The binder covered a mixed surface on a serine/threonine protein kinase from Sulfolobales: a patch of hydrophobic strand and loop residues, a neighbouring helix face, and a polar rim.

Target sequence: MEKLRLIKRGAESNIYEGYFLGIHAIFKQRIKKSYRNPELDHKINYERTILEAKIIYTALKNDVNVPAVLFIDPNNYLLVIEYIEGEIVKDIINTNNPTQLLPNIGKRIGELTGKLHNIGIAHGDLTTNNLILSSTNDDIFIIDFGLSRRTQDEEDFATDLHVFLRSLESVHSDFKDIIYDAFIEGYRKIMGRKTDEILELVKDIRMRGRYVEERRKNRSINE

Starting binder, 92 residues: DDDDFFDEFFDFEFDGGDGGDEDEEEMRRLIRKLRKQKKKIEKFIRQKVEKDPDEDAERREEILKMMMEQAQRFMKRQMKKIKREMKKEKKS

This is the structural model for those sequences.
Amino acid sequence: MEKLRLIKRGAESNIYEGYFLGIHAIFKQRIKKSYRNPELDHKINYERTILEAKIIYTALKNDVNVPAVLFIDPNNYLLVIEYIEGEIVKDIINTNNPTQLLPNIGKRIGELTGKLHNIGIAHGDLTTNNLILSSTNDDIFIIDFGLSRRTQDEEDFATDLHVFLRSLESVHSDFKDIIYDAFIEGYRKIMGRKTDEILELVKDIRMRGRYVEERRKNRSINE
Amino acid sequence: DDDDFFDEFFDFEFDGGDGGDEDEEEMRRLIRKLRKQKKKIEKFIRQKVEKDPDEDAERREEILKMMMEQAQRFMKRQMKKIKREMKKEKKS
Repeated sequence: MEKLRLIKRGAESNIYEGYFLGIHAIFKQRIKKSYRNPELDHKINYERTILEAKIIYTALKNDVNVPAVLFIDPNNYLLVIEYIEGEIVKDIINTNNPTQLLPNIGKRIGELTGKLHNIGIAHGDLTTNNLILSSTNDDIFIIDFGLSRRTQDEEDFATDLHVFLRSLESVHSDFKDIIYDAFIEGYRKIMGRKTDEILELVKDIRMRGRYVEERRKNRSINE
Repeated sequence: DDDDFFDEFFDFEFDGGDGGDEDEEEMRRLIRKLRKQKKKIEKFIRQKVEKDPDEDAERREEILKMMMEQAQRFMKRQMKKIKREMKKEKKS
């Protein structure tokens, strides 16, 4: 089948599912922004397409489980990305199936996140929606590097951990501690002593985040 | 940078002299299909890169390199998947 199926209309990209030369694939195309000068918009989308592809390529080369980018068309702001067969971690947790697997899943996500940070990449949107337990490999894959960046700033790494913990809190709080404790175990295996510094930054970020959210709730109540 | 990867993988896995049973023939057939698919991808990539008005030749070469290496790693992952699936069928 040659037709693409729209999966998501995002703020930055449209995401389609289909086949690339017979291979099941994701087609991610960045959206033109009419509020920008057209030449500037083109350069931004062109460079961001290449940057995302470079980040995925770097992760893949360093044995982080990420989908391969099968085709890069920067002039059309398009990435063709390997489709990962499997179950989204958010859905695994939501079904409460099989609780004894959750620590292994958490630990593996922590190991992969540690590998990513160790090579200087922050994911930028590390939620349980962006993690797939592959049905063909029995291993976790990290997907969607659209907000990722190259960085040596430990606050960027701590933000990834904060985002992951927030996604656990929003999905199912009863399993949060089991999964996150295992995540930290896996993360520490890779990042070593840096883990403690990053966890202190996570505490700082969470204090700021709770403060901002409480102000929003109070503003909403008063309005 | 062409078919050497597939030939090397196949030779190591089946050069042990187990003989040409049906499972080994099926594995060879699947590997041949993957090789053809890899060639299709590489041909498509080269045609598109040569036709696109890229900003410069250095950028174009970088993009081509990234696509070719990722295609190769994807194919390697698929070959390992096929090998794993064939071993599971034999052991069950």

The binder's second helix lay against the target's F20, L21, I23 and F71, while its third ran from target E47 past Y57 to E82. All structures and binding effects here were computed, and none was measured in a laboratory.

## Trial 1: Q70A and R73Q

In the third helix, binder Q70 touched target Y57, L60 and V69, hydrogen bonding to the V69 backbone, and R73 lay against target L60 and K61. The Q70A/R73Q variant was scored against the starting design, and its predicted binding was judged worse.

Alanine could not make that side-chain hydrogen bond and only grazed target Y57 and V69. Q73 kept only target L60. Either loss could have mattered.

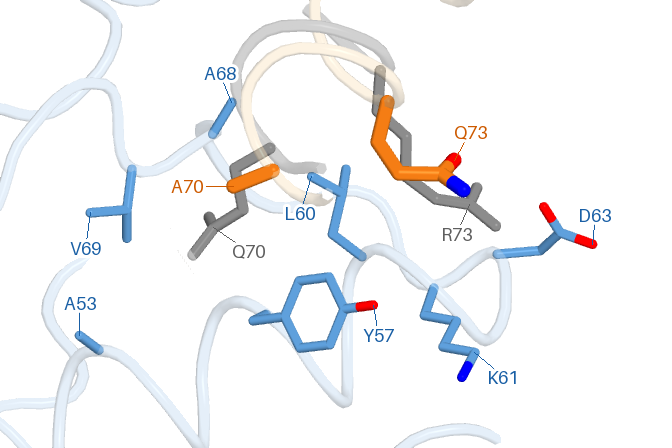
Q70A and R73Q near target Y57, L60, K61 and V69, with old side chains gray, new ones orange and target residues blue. The close-ups each come from a single predicted structure, whose polar contacts are dashed; the text counts only contacts that most of the models share.

## Trial 2: D54R and Q70S

Binder D54, in the loop between the two contacting helices, had no steady partner, while Q70 held target Y57, L60 and V69. Given D54R and Q70S, the binder was predicted to bind better, and both changes were carried forward.

R54 reached target N75, and neighbouring binder E55 gained a hydrogen bond to it. Serine, unlike alanine, kept the bond to the target's V69 backbone. Better loop anchoring with that bond preserved was a plausible explanation, though neither change was tested alone.

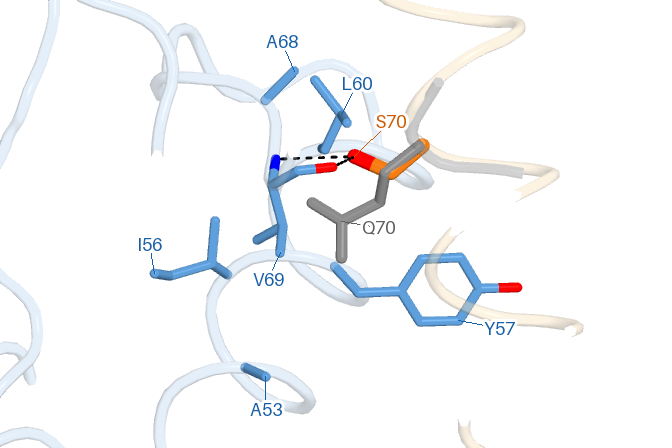
Q70S beside target Y57, L60 and V69.

## Trial 3: R54L, F74N and R77F

Binder R54 touched target N75, and F74 sat against target I23, A68, L70 and E82. R77 formed a salt bridge with target E82, bonded to the V66 backbone and touched F141. Under R54L, F74N and R77F, the interface was predicted to become far weaker.

The binder could not be placed reliably, so there were no new contacts to read. Losing a hydrophobic ring and a salt bridge together may have been too much.

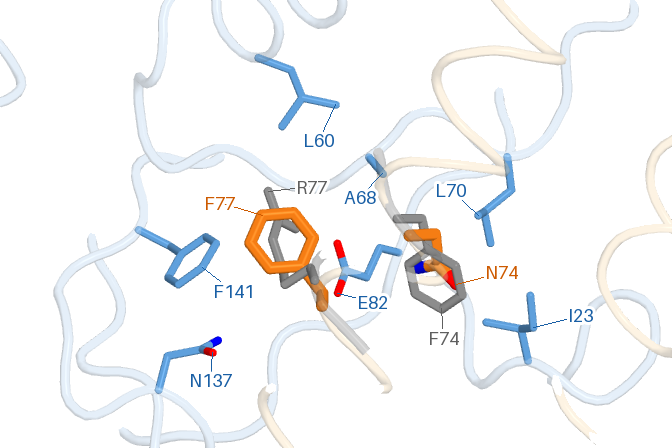
R77F and F74N near target I23, L70, E82 and F141.

## Trial 4: I41M and F44I

On the second helix, binder I41 touched target L21 and I23, and F44 covered target F20, L21 and F71. The I41M/F44I variant's predicted binding was judged worse than that of the best design so far.

M41 lost target I23 and I44 lost target F20. Both replacements were hydrophobic, which suggested that shape mattered on this patch too.

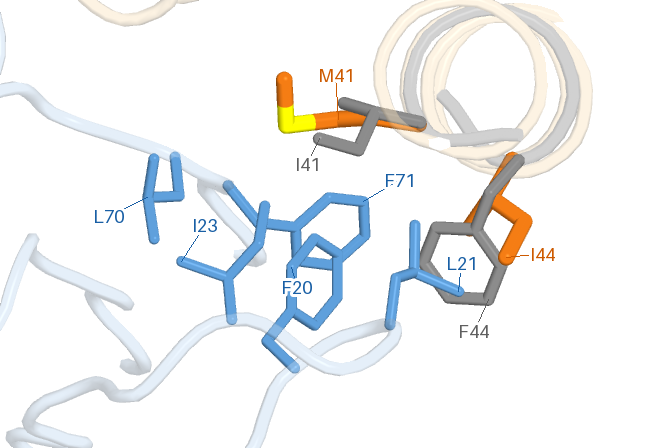
F44I and I41M by target F20, L21, I23 and F71.

## Trial 5: Q37F, M67Y and F74L

Binder Q37 touched target I23, M67 rested on target F71 and I72, and F74 sat against target I23, A68, L70 and E82. With Q37F, M67Y and F74L, the binder was expected to bind far worse.

No trustworthy arrangement of the complex emerged. The two new rings may have crowded the interface, or leucine may have underfilled the space left by F74.

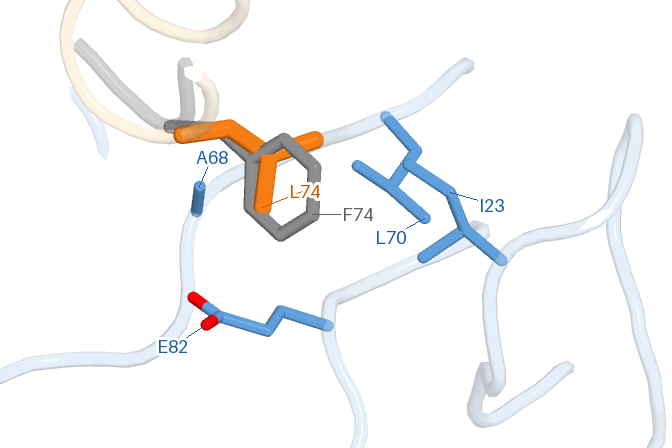
F74L near target I23, A68, L70 and E82.

## Trial 6: F44Q, R73Y and Q78R

Binder F44 covered target F20, L21 and F71. R73 touched target L60 and K61 and paired with D63, while Q78 only brushed target E82. Under F44Q, R73Y and Q78R, the modelled interface became weaker.

Q44 kept only target L21, Y73 lost the salt bridge, and R78 found no steady partner. A polar amide on the hydrophobic patch was a likely cost, though not an isolated one.

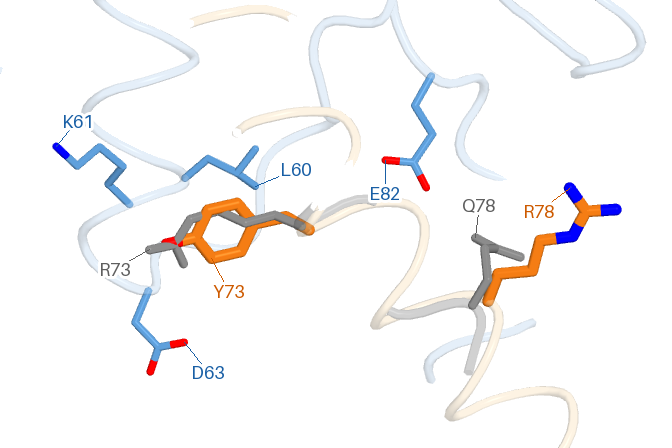
R73Y and Q78R near target L60, K61, D63 and E82.

## Trial 7: R59K and A71K

Binder R59 paired with target E47 and touched I50, but also sat near the like charge of target K54. Binder A71 grazed target V69. Against the best design so far, the R59K/A71K variant's predicted binding was judged about equivalent, so it was not kept.

K59 only skimmed target Y46, and K71 remained marginal. Perhaps escaping the repulsion offset the lost salt bridge, or this pairing contributed little.

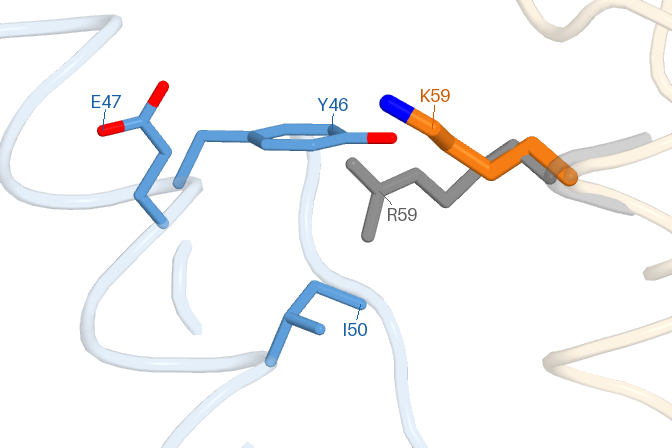
R59K near target Y46, E47 and I50.

## Trial 8: I41V

Binder I41 lay across target L21 and I23. Given I41V alone, the binder was predicted to bind about as well as before, and the change was not adopted.

Valine kept target L21 but lost I23, so that contact seemed dispensable. M41 had lost the same one in trial 4, which shifted suspicion there toward F44I without clearing methionine.

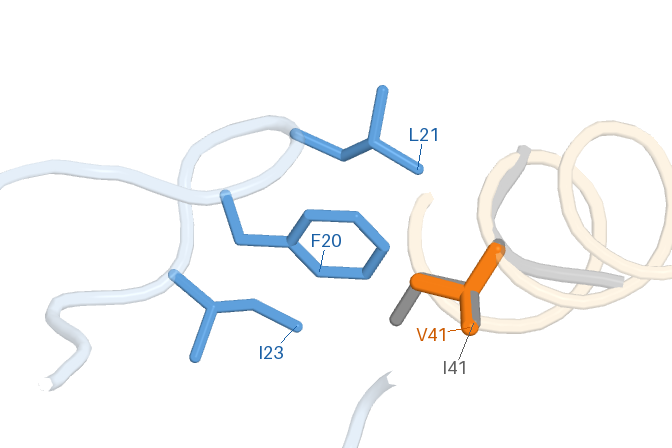
I41V beside target F20, L21 and I23.

## Trial 9: E55T

In the binder's loop, E55 rested against target Y46 and hydrogen bonded to both Y46 and N75. Under E55T, the computed interface became neither clearly stronger nor weaker, and E55 stayed.

Threonine kept both hydrogen bonds, suggesting that glutamate's charge and length were not needed.

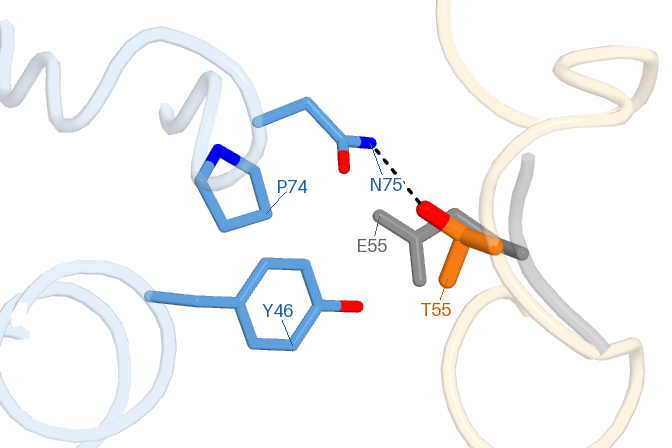
E55T near target Y46, P74 and N75.

## Trial 10: Q37Y, E55S and K81H

Binder Q37 touched target I23, E55 bonded to target Y46 and N75, and K81 touched target T136. The Q37Y/E55S/K81H variant scored worse for predicted binding than the best design so far.

Y37 reached target F20, L21 and I23 and bonded to the L70 backbone. H81 added a bond to the target's T136 backbone, while S55 bonded only to target Y46. Meanwhile, binder F44 lost target F20 and L21, so the tyrosine may have gained its contacts by displacing a more useful ring.

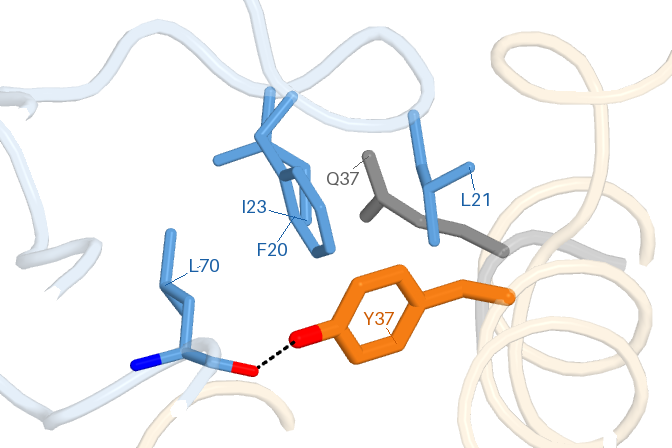
Q37Y by target F20, L21, I23 and L70, with the old binder laid onto the new pose.

## Trial 11: D52T and S70F

Binder D52 skimmed target N75, and S70 bonded to the target's V69 backbone. With D52T and S70F, the binder was expected to bind much as before, and neither was kept.

T52 had no steady partner. F70 gave up the hydrogen bond but spread over target I56, Y57, L60, A68 and V69. The site evidently had room for a ring, whose hydrophobic contact may have repaid the lost bond.

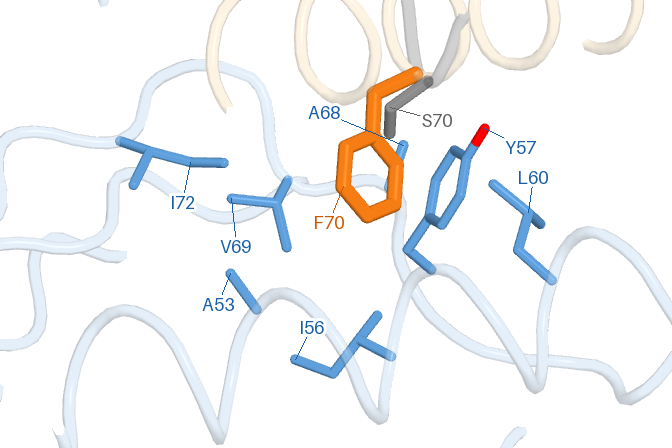
S70F among target I56, Y57, L60, A68 and V69.

## Trial 12: I41V, F44L and E69R

Binder I41 touched target L21 and I23, F44 covered target F20, L21 and F71, and E69 hydrogen bonded to target Y57. Under I41V, F44L and E69R, the predicted interface became far weaker.

V41 lost target I23, L44 lost target L21, and R69 touched target Y57 without bonding. Since I41V alone had been neutral, the likelier causes were the missing ring or the charge reversal near the target's lysine-bearing helix.

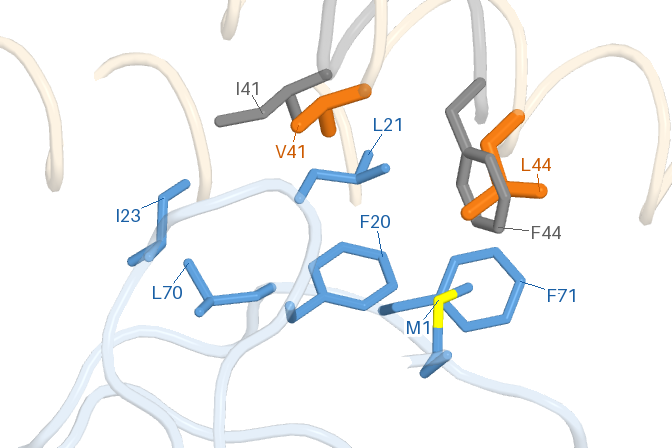
F44L and I41V by target F20, L21, I23 and F71.

## Trial 13: K40E, M66F and F74L

Binder K40 brushed target L21, M66 lay against target K54, Y57 and I72, and F74 touched target I23, A68, L70 and E82. The K40E/M66F/F74L variant's predicted binding was judged far worse than that of the best design so far.

E40 remained peripheral, F66 traded target K54 for A53, and L74 no longer reached target I23. F74L had also featured in trial 5, making it a suspect, although the bulkier F66 could have contributed.

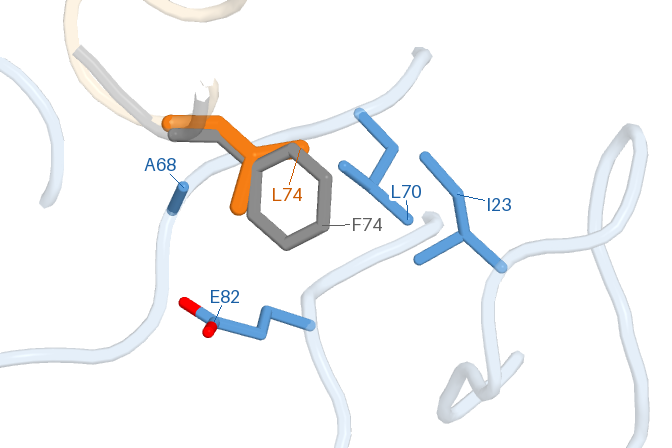
F74L beside target I23, A68, L70 and E82.

## Trial 14: F74H

Binder F74 rested on target I23, A68 and L70, next to E82. Given F74H alone, the binder was predicted to bind worse.

Histidine gained a hydrogen bond to target E82 but lost A68, and binder S70 lost its bond to the target's V69 backbone. This mostly nonpolar site seemed to prefer a larger, hydrophobic ring, even over an extra hydrogen bond.

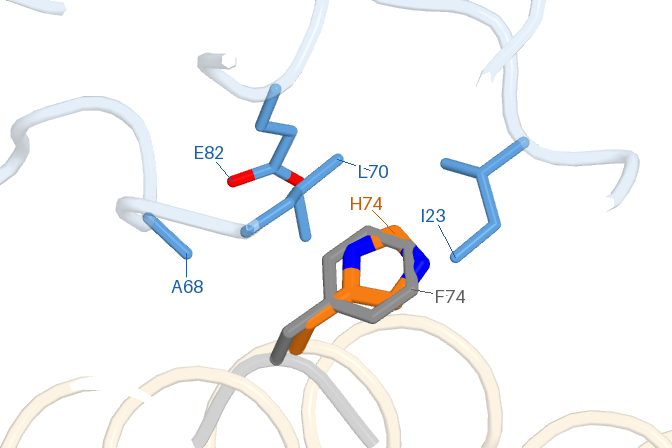
F74H among target I23, A68, L70 and E82.

## Trial 15: E55W

Binder E55 hydrogen bonded to target Y46 and N75. Under E55W, the interface was predicted to become stronger, and this became the best design so far.

Tryptophan gave up both bonds and settled against target P74, while binder I63 shifted from that proline to target I72. Aromatic rings pair well with proline, and this contact probably outweighed hydrogen bonds that water could also supply.

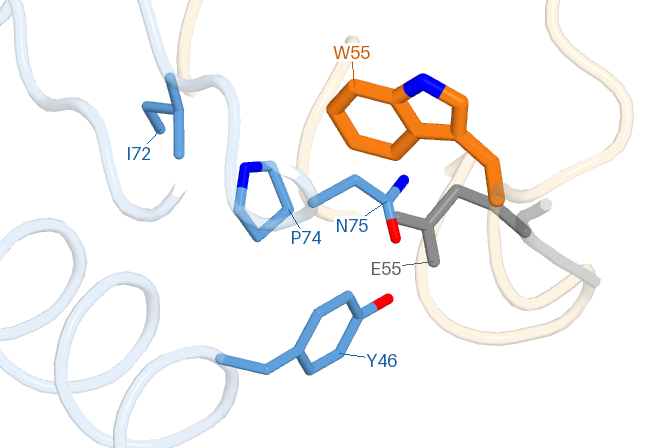
E55W near target Y46, I72, P74 and N75.

## Trial 16: M66L, E69D and K81D

Binder M66 touched target A53, K54 and Y57, E69 bonded to target Y57, and K81 touched target T136. Scored against the best design so far, the M66L/E69D/K81D variant had better predicted binding, and all three changes were kept.

L66 retained target K54 and Y57, D69 kept the hydrogen bond, and D81 still touched target T136. Binder S70 gained contact with target Y57. Shorter side chains may have fitted more snugly, but the contacts did not clearly explain the gain.

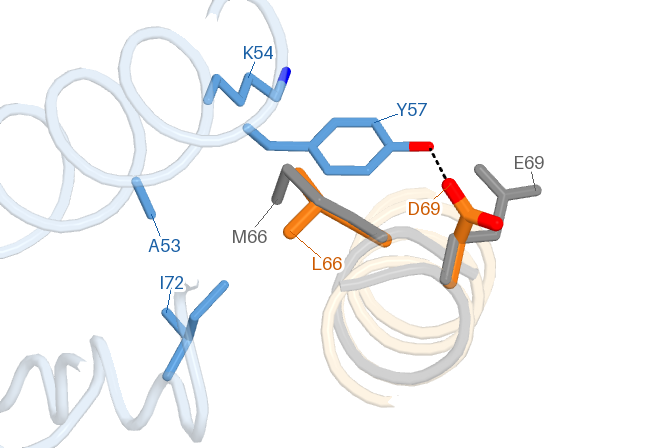
M66L and E69D near target A53, K54, Y57 and I72.

## What the target wants from a binder

The best design overall carried D54R, E55W, M66L, E69D, Q70S and K81D. It had a confidently modelled interface and was predicted to bind far better than the start.

Final sequence: DDDDFFDEFFDFEFDGGDGGDEDEEEMRRLIRKLRKQKKKIEKFIRQKVEKDPRWDAERREEILKLMMDSAQRFMKRQMKDIKREMKKEKKS

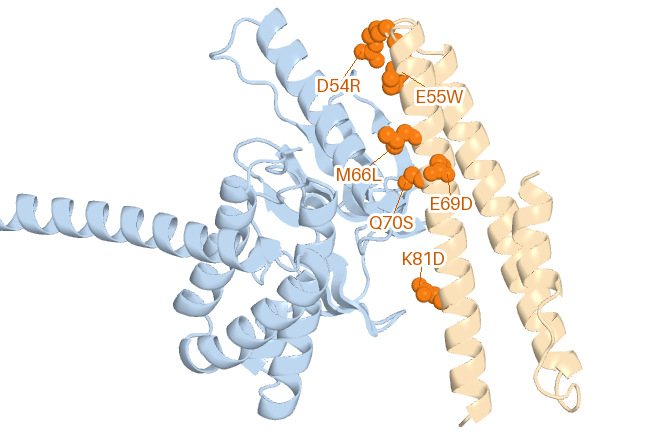
The whole final complex, with the target pale blue, the binder pale orange and side chains that differ from the start as orange spheres.

The predictions favored phenylalanine at binder positions 44 and 74, covering the target's F20/L21/F71 and I23/A68/L70 patches, and tryptophan at 55 against target P74. Only the choices at 55 and 74 were tested singly.

Around target Y57, they favored leucine at binder 66, an acidic hydrogen-bond acceptor at 69, and either serine bonding to the target's V69 backbone or a space-filling ring at 70. The best design also held arginines at binder 54, 73 and 77, meeting target N75, L60/K61 and E82, though their separate worth was unresolved. Binder positions 41 and 59 tolerated conservative changes.

The main thing to avoid, by these predictions, was a smaller or more polar side chain at binder 44 or 74. Rings at 37, 66 or 67 and a positive charge at 69 also deserved caution, having appeared only in combinations predicted to bind worse.